The target was a DUF35 domain-containing protein from Streptomyces: MLGTARDEQPGDILLFQRCHWCGTAMYQRLLCPVCQGSDLRTESSTGSGIVRHSTVIHRNTPAARNVSLIEMTEGFTVRGRVMGSPAAIHSGDRVQLSTAQDPVRRQPVFQLVDGPYGGWG

The starting binder was a 118-residue nanobody: QVQLQESGGGLVQAGGSLRLSCAASAAVSDMSAYGWYRQAPGKERAAAAAADGDGLTTAADSVKGRFTISRDNAKNTVYLQMNSLKPEDTAVYYCAALFYSDPGKLYWGQGTQVTVSS

Folding the sequences together gives this model.
């Protein structure tokens, strides 16, 4: 395997933490936001989520990009980027994880999915 | 494998201040979350203060306003500033972190003793 830690890893997996006591899912936290418990287990996300909020930064420049808040099916929220036109991304859009960590910004990257089943391949 | 090492613990009078340091063998700028936990005698380990990679901090209710977590990338160190110390703050304090480069593995230090006398 000649891969680095960069985006060459196969089947990128988004890891999150779940509080053992209350079952709350969280991302990049050391303290459960509900019960303040510290007994956290690392789990793998399915990568499925819904855009909760999206905004465009650096609008009207070549560096324009979205910053999107994604609600994952496991119940935790992440900040990331959705591939495609930044202006075309809206609240309620369904997404699937493409890359767990973008090498430039260390953020998850998602793809829009078509309809209830998404596109083939 | 990343190593975390706490220092700065000791004995202090109630009302005093102490600063704990956590040195890391990896860049602290790669921490996606970092924090301090404590374990008092006969109690479970509990979180005291934590921060994410953007520096947004949280603290347990029992230490709010008294404990401040910070990160210094140039010195490659995470700090816990503890002010207005009380005897109930007596505990072993542990540094903990998650790293972007090793997601899902929670790293712990060995702990440093803080004793607050009345």
């Amino acid at each position: 395997m000649l891969g680095t830690a960069r985006d060459e890893q196969p089947g990128d997996i988004l890891l999150f933490q779940r509080c053992h006591w209350c079952g709350t899912a969280m991302y990049q936290r050391l303290l459960c936001p509900v019960c303040q418990g510290s007994d956290l287990r690392t789990e793998s996300s399915t990568g499925s989520g819904i855009v909760r909020h999206s905004t465009v930064i650096h609008r009207n420049t070549p560096a324009a990009r979205n910053v999107s808040l994604i609600e994952m099916t496991e119940g935790f929220t992440v900040r990331g980027r959705v591939m495609g036109s930044p202006a075309a991304i809206h609240s309620g859009d369904r997404v699937q994880l493409s890359t767990a960590q973008d090498p430039v910004r260390r953020q998850p990257v998602f793809q829009l999915v078509d309809g209830p089943y998404g596109g083939w391949g | 494998q990343v190593q975390l090492q706490e220092s700065g613990g000791g004995l202090v009078q109630a009302g005093g201040s102490l600063r704990l340091s956590c040195a890391a063998s990896a860049a602290v700028s790669d921490m996606s979350a970092y924090g301090w936990y404590r374990q008092a005698p006969g109690k479970e380990r509990a979180a005291a203060a934590a921060a994410d990679g953007d520096g947004l901090t949280t603290a347990a209710d029992s230490v709010k306003g008294r404990f401040t977590i910070s990160r210094d990338n140039a010195k490659n160190t995470v700090y816990l500033q503890m002010n207005s110390l009380k005897p109930e703050d007596t505990a072993v304090y542990y540094c903990a972190a998650l790293f972007y480069s090793d997601p899902g593995k929670l790293y712990w230090g060995q702990g440093t003793q803080v004793t607050v006398s009345s």

The site centered on a target loop carrying Gln28, Leu30 and Leu31. The binder's Ala33, Tyr37 and Leu98 gathered around Leu30, and its Ala47 lay against Leu31. Polar contacts surrounded this greasy patch: binder Asp30 formed a salt bridge with target Arg106, while the backbones of binder Arg45, Tyr100 and Gly104 hydrogen-bonded to target Ser38, Gln101 and Thr42, respectively. Numbering runs sequentially along each chain, not by an antibody scheme.

All structures and binding outcomes here are computational predictions, and none was measured in an experiment.

## Variant 1: Asp52→Trp

Asp52, in the binder's CDR2 loop, only grazed target Gln28. Modeling suggested that, upon Asp52→Trp, the binder lost affinity for the target. The variant could not be placed reliably on the target, so no contacts explained why tryptophan did poorly in this setting. The starting sequence remained the working design, the best so far and the base for the next edit.

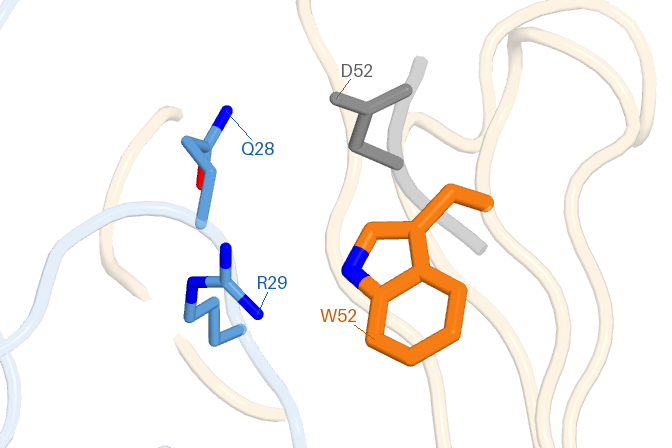
Asp52→Trp beside target Gln28 and Arg29, with the old side chain in gray, the new one in orange and target residues in blue. Each close-up shows one of several predicted models, with close polar atoms joined by dashes; the discussion ignores those that don't recur across predictions.

## Variant 2: Ala50→Leu/Leu98→Phe

Binder Ala50, in CDR2, brushed target Leu30, while Leu98, in CDR3, rested against target Gln28 and Leu30. With both enlarged, the predicted bond with the target was far weaker than in the working design. No dependable binding pose emerged. Crowding around Leu30 was a plausible cause, though either edit could have been responsible.

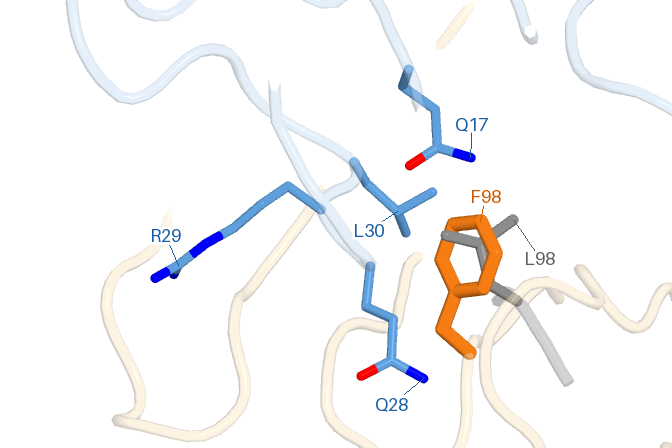
Leu98→Phe with target Gln17, Gln28, Arg29 and Leu30.

## Variant 3: Gly35→Trp/Leu98→Ile

Binder Gly35, in CDR1, lay just within reach of target Leu30, which binder Leu98 contacted along with Gln28. The binder carrying Gly35→Trp/Leu98→Ile was predicted to underperform the working design, and its position on the target was uncertain. Tryptophan may have needed more room than glycine left, but the pair did not separate that effect from the subtler change at position 98.

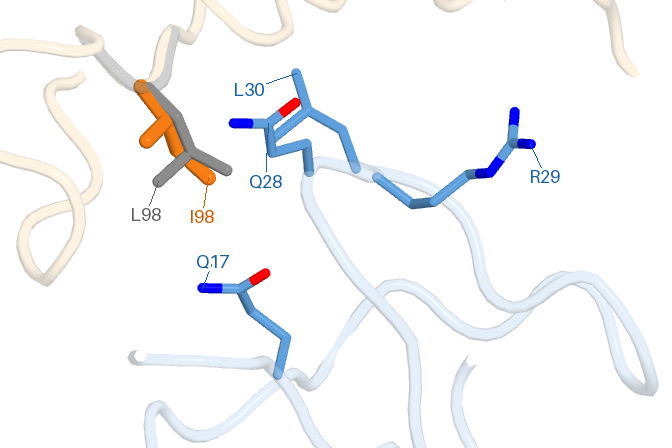
Leu98→Ile, overlaid on the working design's pose, with target Gln17, Gln28, Arg29 and Leu30.

## Variant 4: Asp30→Gln

Asp30, in the binder's CDR1, paired its negative charge with target Arg106. Once Asp30→Gln was introduced, the nanobody became a weaker binder in the model, with no well-defined pose. Glutamine can form hydrogen bonds but carries no charge, so loss of the salt bridge was the likely reason.

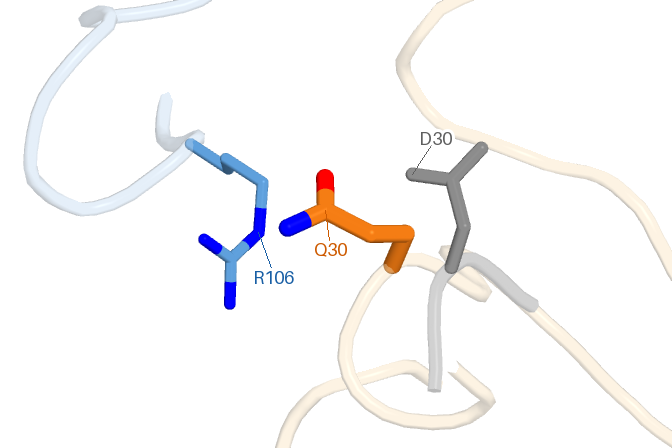
Asp30→Gln beside target Arg106.

## Variant 5: Ser32→His

Binder Ser32, also in CDR1, sat against target Gln28. Carrying Ser32→His, the modeled complex appeared less stable than that of the working design. Its geometry was too uncertain to read new contacts from, but a histidine ring may have been too bulky for a spot that held a small side chain.

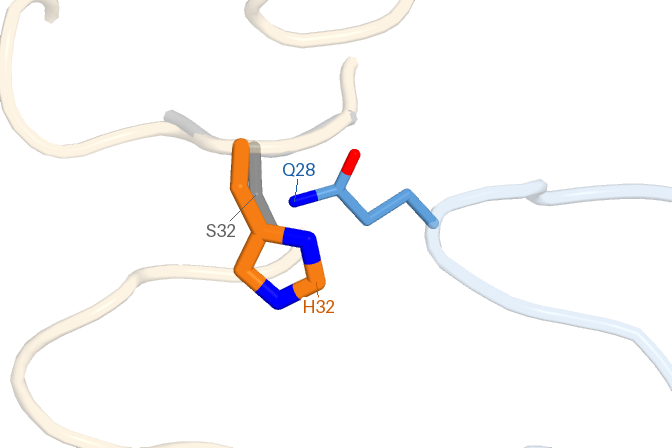
Ser32→His beside target Gln28.

## Variant 6: Asp52→Ile/Leu98→Tyr

These edits replaced binder Asp52, at the fringe of target Gln28, and Leu98, which leaned on target Gln28 and Leu30. Modeling suggested that the binder lost a great deal of affinity, and it gave no trustworthy pose. Tyrosine's broad ring and hydroxyl may have suited the Leu30 patch poorly, although the edit at position 52 could also have contributed.

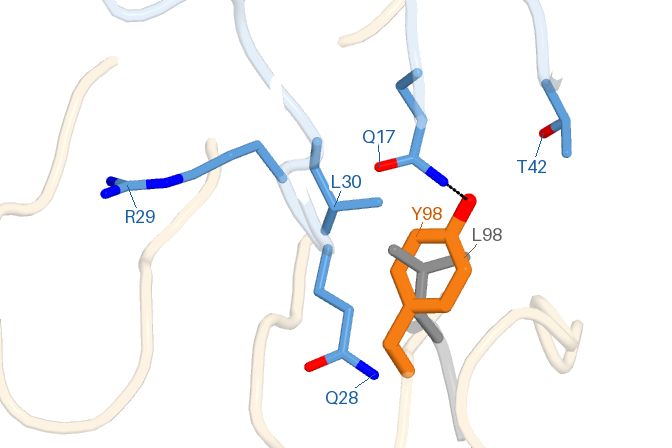
Leu98→Tyr with target Gln17, Gln28, Arg29, Leu30 and Thr42.

## Variant 7: Leu98→Val

Here binder Leu98, the neighbor of target Gln28 and Leu30, was changed alone. In the Leu98→Val variant, the computed bond with the target was far weaker than in the working design, and the binder had no clear placement. Valine is hydrophobic too, but has one carbon fewer. The result suggested that this position needed enough side chain to fill the space against the target loop.

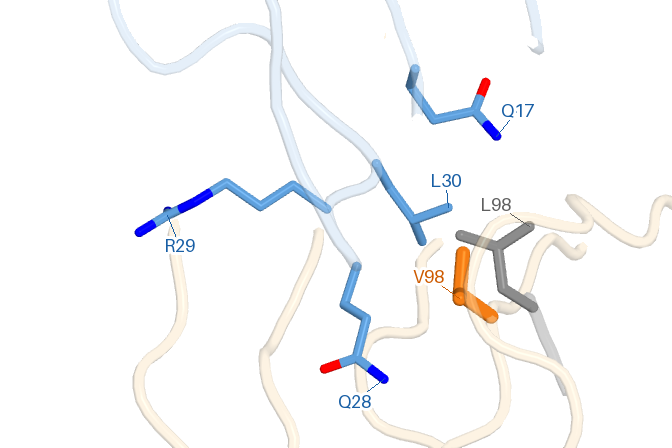
Leu98→Val with target Gln17, Gln28, Arg29 and Leu30.

## Variant 8: Leu98→Gly/Gly104→Asn

This pair removed the binder side chain that met target Gln28 and Leu30, and added one at Gly104, whose backbone bonded to target Thr42. The variant was predicted to fall far short of the working design. No reliable complex was found. Glycine at 98 probably left a gap, and asparagine at 104 may have disturbed the CDR3 backbone, but their shares of the loss were unknown.

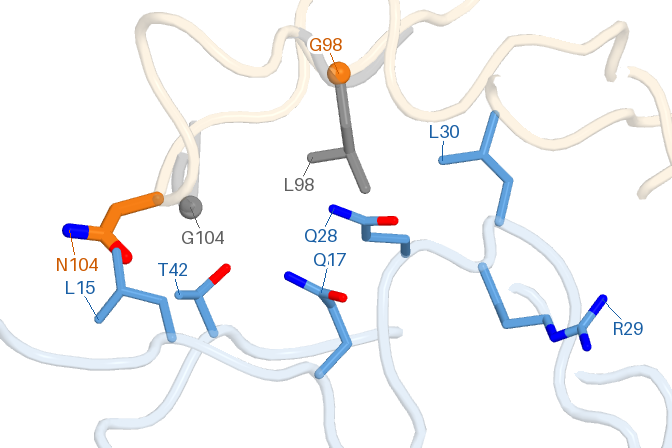
Leu98→Gly/Gly104→Asn, overlaid on the working design's pose, with target Leu15, Gln17, Gln28, Arg29, Leu30 and Thr42.

## Variant 9: Tyr34→Leu

Binder Tyr34, in CDR1, made only glancing contact with target Leu30. Once Tyr34→Leu was introduced, the nanobody became a tighter binder in the prediction, and this variant became the working design.

The new leucine hardly touched Leu30 either, but binder Leu106 now packed against that target residue. The benefit may therefore have been indirect, with the smaller side chain at 34 letting nearby parts of the binder settle closer.

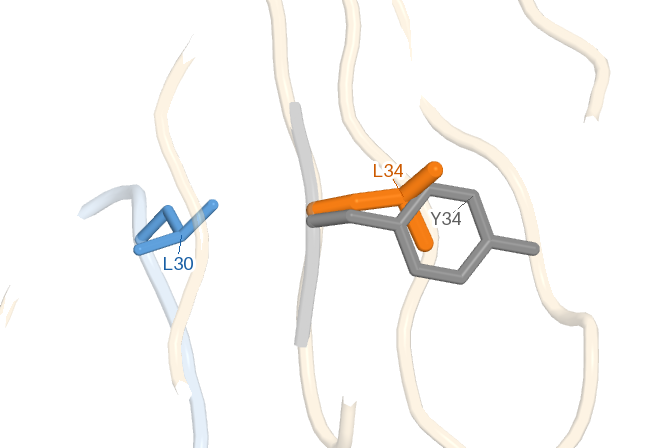
Tyr34→Leu beside target Leu30.

## Variant 10: Ala33→Val/Leu98→Ile

In the new working design, binder Ala33 touched target Gln28, Arg29 and Leu30, and binder Leu98 touched Leu30. Carrying Ala33→Val/Leu98→Ile, the modeled complex appeared far more stable. Both edits joined Tyr34→Leu in the working design.

The binder shifted on the target, leaving Val33 against Gln28 and Ile98 against Gln28 and Leu30. Binder Tyr37, Ala96 and Leu106 gained packing with target Leu31, Leu30 and Gln17, respectively. In exchange, binder Ser32 stopped packing against Gln28, and Tyr37 gave up both its hydrogen bond to the Leu30 backbone and its contact with target Ser38.

Valine and isoleucine branch close to the backbone, and their stiffer shapes may have favored a pose that covered the target's leucines better. Neither edit could be credited alone, and Leu98→Ile had also been part of a predicted loss when paired with Gly35→Trp.

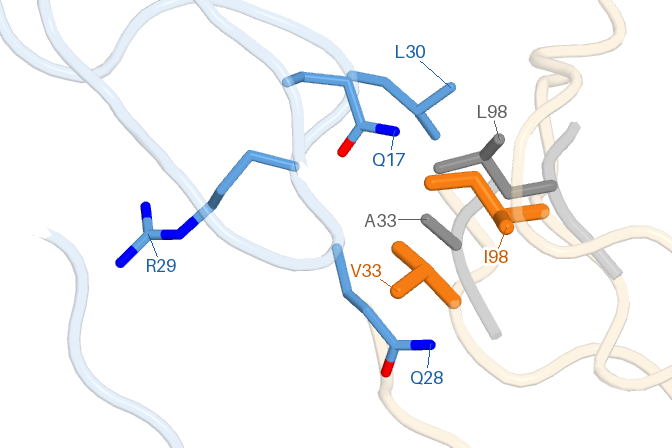
Ala33→Val/Leu98→Ile with target Gln17, Gln28, Arg29 and Leu30.

## Variant 11: Asp54→Tyr/Gly104→Asn

Binder Asp54, in CDR2, had no consistent target contact, while Gly104 kept its backbone hydrogen bond to target Thr42. Modeling suggested that, upon these edits, the binder lost much of its affinity, and its pose was unresolved. Glycine allows backbone angles that most residues resist, so suspicion fell on position 104, though the loss of Asp54 could not be excluded.

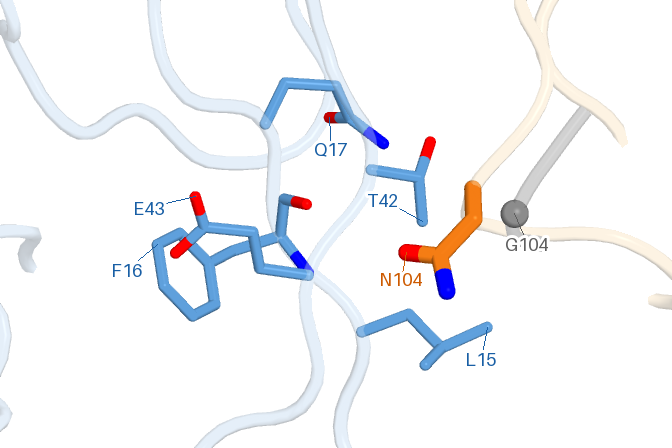
Gly104→Asn, overlaid on the working design's pose, with target Leu15, Phe16, Gln17, Thr42 and Glu43.

## Variant 12: Ser29→Tyr/Pro103→Leu

Binder Ser29, in CDR1, skimmed target Arg106, and Pro103, in CDR3, lightly touched target Leu15, Gln17 and Gln101. In the Ser29→Tyr/Pro103→Leu variant, the predicted bond was far weaker than in the working design. No convincing pose emerged, and such faint original contacts did not explain so large a drop. Proline may have been holding CDR3 in shape, or tyrosine may have intruded near Arg106.

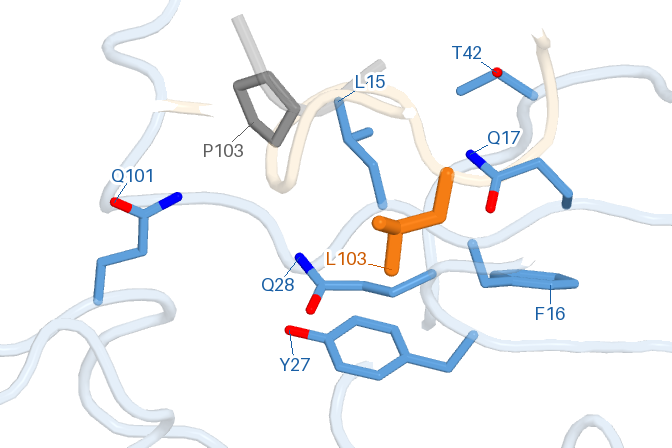
Pro103→Leu, overlaid on the working design's pose, with target Leu15, Phe16, Gln17, Tyr27, Gln28, Thr42 and Gln101.

## Variant 13: Ser29→Glu

This edit put a negative charge in place of binder Ser29, at the edge of target Arg106. The binder carrying Ser29→Glu roughly matched the working design in predicted binding, and the edit was not kept. Glu29 made no lasting contact with the target. It probably faced solvent, where the charge had little to offer despite the nearby arginine.

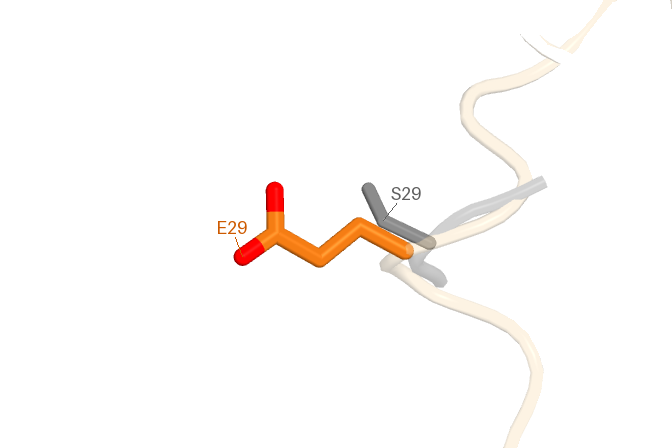
Ser29→Glu, with no target residue close enough to be drawn.

## Variant 14: Ile98→Trp

Binder Ile98 nestled against target Gln28 and Leu30. Once Ile98→Trp was introduced, the nanobody was predicted to become a far weaker binder and could not be positioned with confidence. Tryptophan's double ring was probably too large for the space, a reading consistent with the earlier pairs that put phenylalanine or tyrosine here.

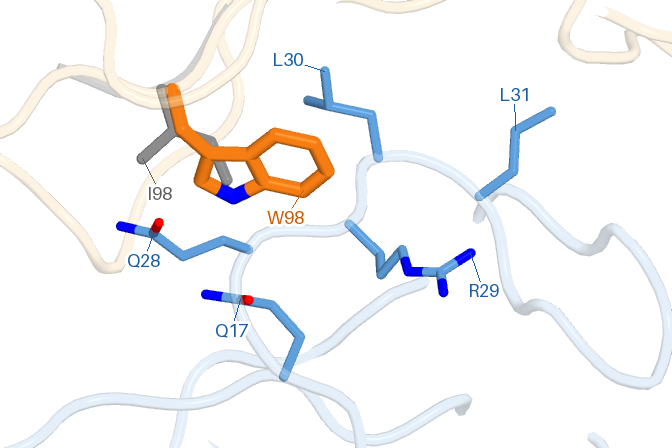
Ile98→Trp, overlaid on the working design's pose, with target Gln17, Gln28, Arg29, Leu30 and Leu31.

## Variant 15: Pro103→Ile/Gly104→Glu

Binder Pro103 lay loosely by target Leu15, Gln17 and Gln101, and its neighbor Gly104 bonded to target Thr42. With both replaced, the computed complex appeared far less stable than that of the working design, and it lacked a settled geometry. Proline followed by glycine often makes a tight turn, and losing that shape may have pulled the backbone away from Thr42.

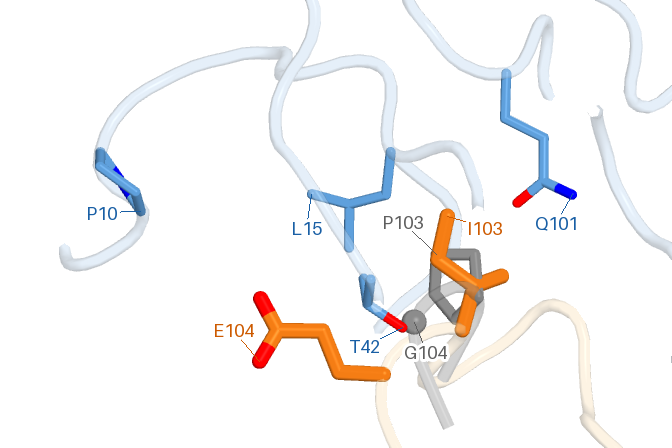
Pro103→Ile/Gly104→Glu with target Pro10, Leu15, Thr42 and Gln101.

## Variant 16: Ile98→Val/Ser101→Pro

Binder Ile98 contacted target Gln28 and Leu30, whereas Ser101, further along CDR3, had no regular partner on the target. Modeling suggested that these edits cost the binder a large amount of affinity, leaving no credible pose. Valine at 98 had already done badly alone and may have underfilled the space again. Proline could also have strained the loop.

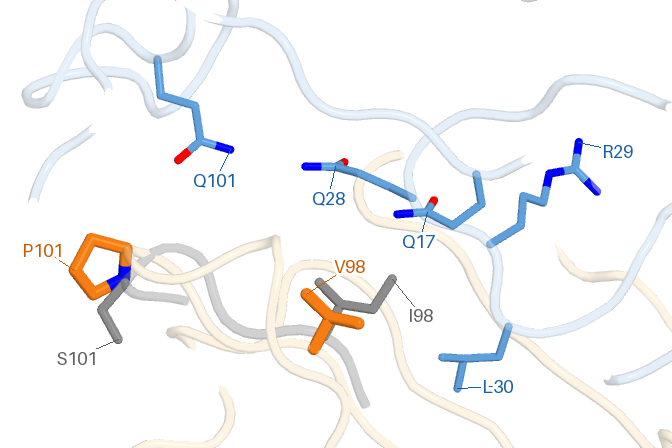
Ile98→Val/Ser101→Pro with target Gln17, Gln28, Arg29, Leu30 and Gln101.

## Variant 17: Val33→Ala/Gly104→Pro

Binder Val33 rested on target Gln28, and Gly104 supplied the backbone link to target Thr42. In the Val33→Ala/Gly104→Pro variant, the expected bond was far weaker than in the working design, and the new contacts could not be determined. Proline restricts the backbone and lacks an amide hydrogen, so it may have broken that link. Returning to alanine at 33 may have cost packing too.

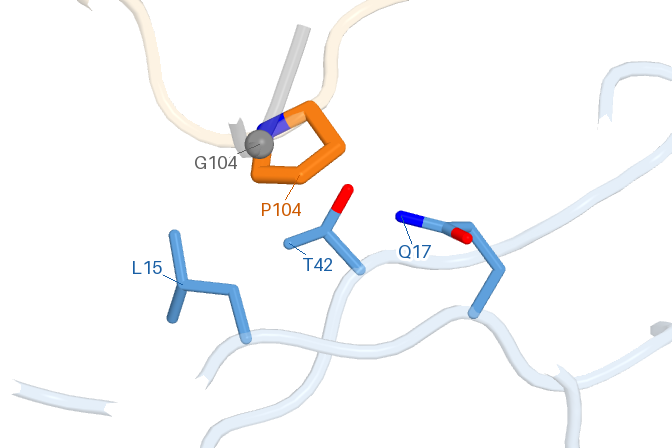
Gly104→Pro with target Leu15, Gln17 and Thr42.

## Variant 18: Ser32→Ala/Asp52→Trp

In the working design, binder Ser32 hydrogen-bonded to target Gln28, and Asp52 had no persistent target contact. The binder carrying Ser32→Ala/Asp52→Trp was predicted to outperform the working design, and both edits were kept.

Ala32 only brushed Gln28, but Trp52 packed against that target residue and hydrogen-bonded to its backbone. Tryptophan offers both a broad surface and a ring NH donor, which likely outweighed the lost serine bond. Yet Asp52→Trp alone had lowered predicted affinity in the starting design. Alanine at 32, the earlier edits or the shifted pose may have made the difference, and no variant distinguished among them.

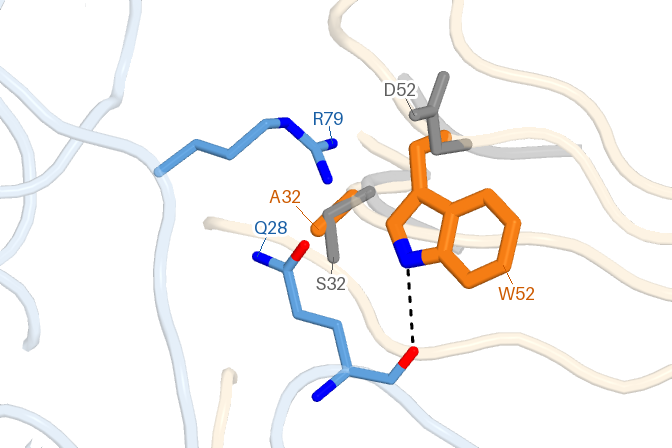
Ser32→Ala/Asp52→Trp with target Gln28 and Arg79.

## The resulting design

Variant 18 was the best overall, carrying Ser32→Ala/Ala33→Val/Tyr34→Leu/Asp52→Trp/Leu98→Ile. Its predicted binding was far better than that of the starting design, and its interface was modeled with confidence.

Its sequence was: QVQLQESGGGLVQAGGSLRLSCAASAAVSDMAVLGWYRQAPGKERAAAAAAWGDGLTTAADSVKGRFTISRDNAKNTVYLQMNSLKPEDTAVYYCAAIFYSDPGKLYWGQGTQVTVSS

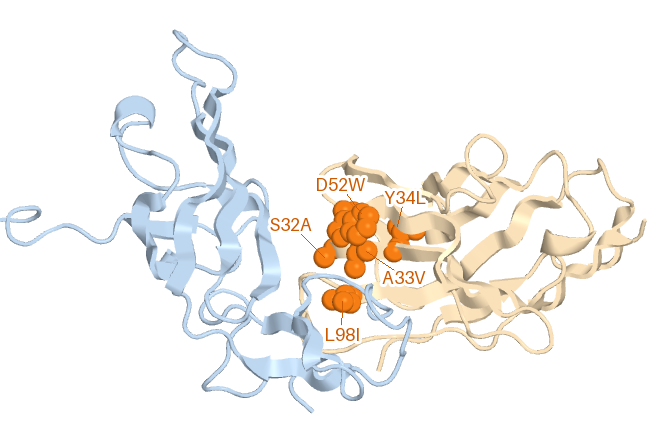
The whole final complex, with the target in pale blue, the binder in pale orange and the side chains that differ from the start as orange spheres.

## What this target wants from a binder

The predictions favored a close hydrophobic fit around target Leu30 and Leu31. Binder Val33, Ala96, Ile98 and Leu106 met Leu30, the framework residues Tyr37 and Trp108 covered both leucines, and Arg45 lay against Leu31. Leu106 also reached target Gln17 and Leu40. Binder position 98 did best with a medium aliphatic side chain, either leucine or, alongside Val33, isoleucine. Leucine was preferred to tyrosine at 34 despite little direct contact.

At target Gln28, the favored arrangement combined binder Val33 and Ile98 with a small residue at 32 and tryptophan at 52, though that tryptophan depended on its setting. Around the rim, acidic binder residues matched target arginines: Asp30 paired with Arg106, and Asp54 with Arg79, which binder Leu56 also touched. In CDR3, Tyr100 packed against target Gln101 and Arg106, and the backbones of Tyr100 and Gly104 bonded to Gln101 and Thr42.

The predictions argued against shrinking binder position 98 or making it aromatic, neutralizing Asp30, and placing histidine at 32. They also favored leaving Pro103 and Gly104 intact and keeping positions 35 and 50 small, although that evidence came only from paired edits.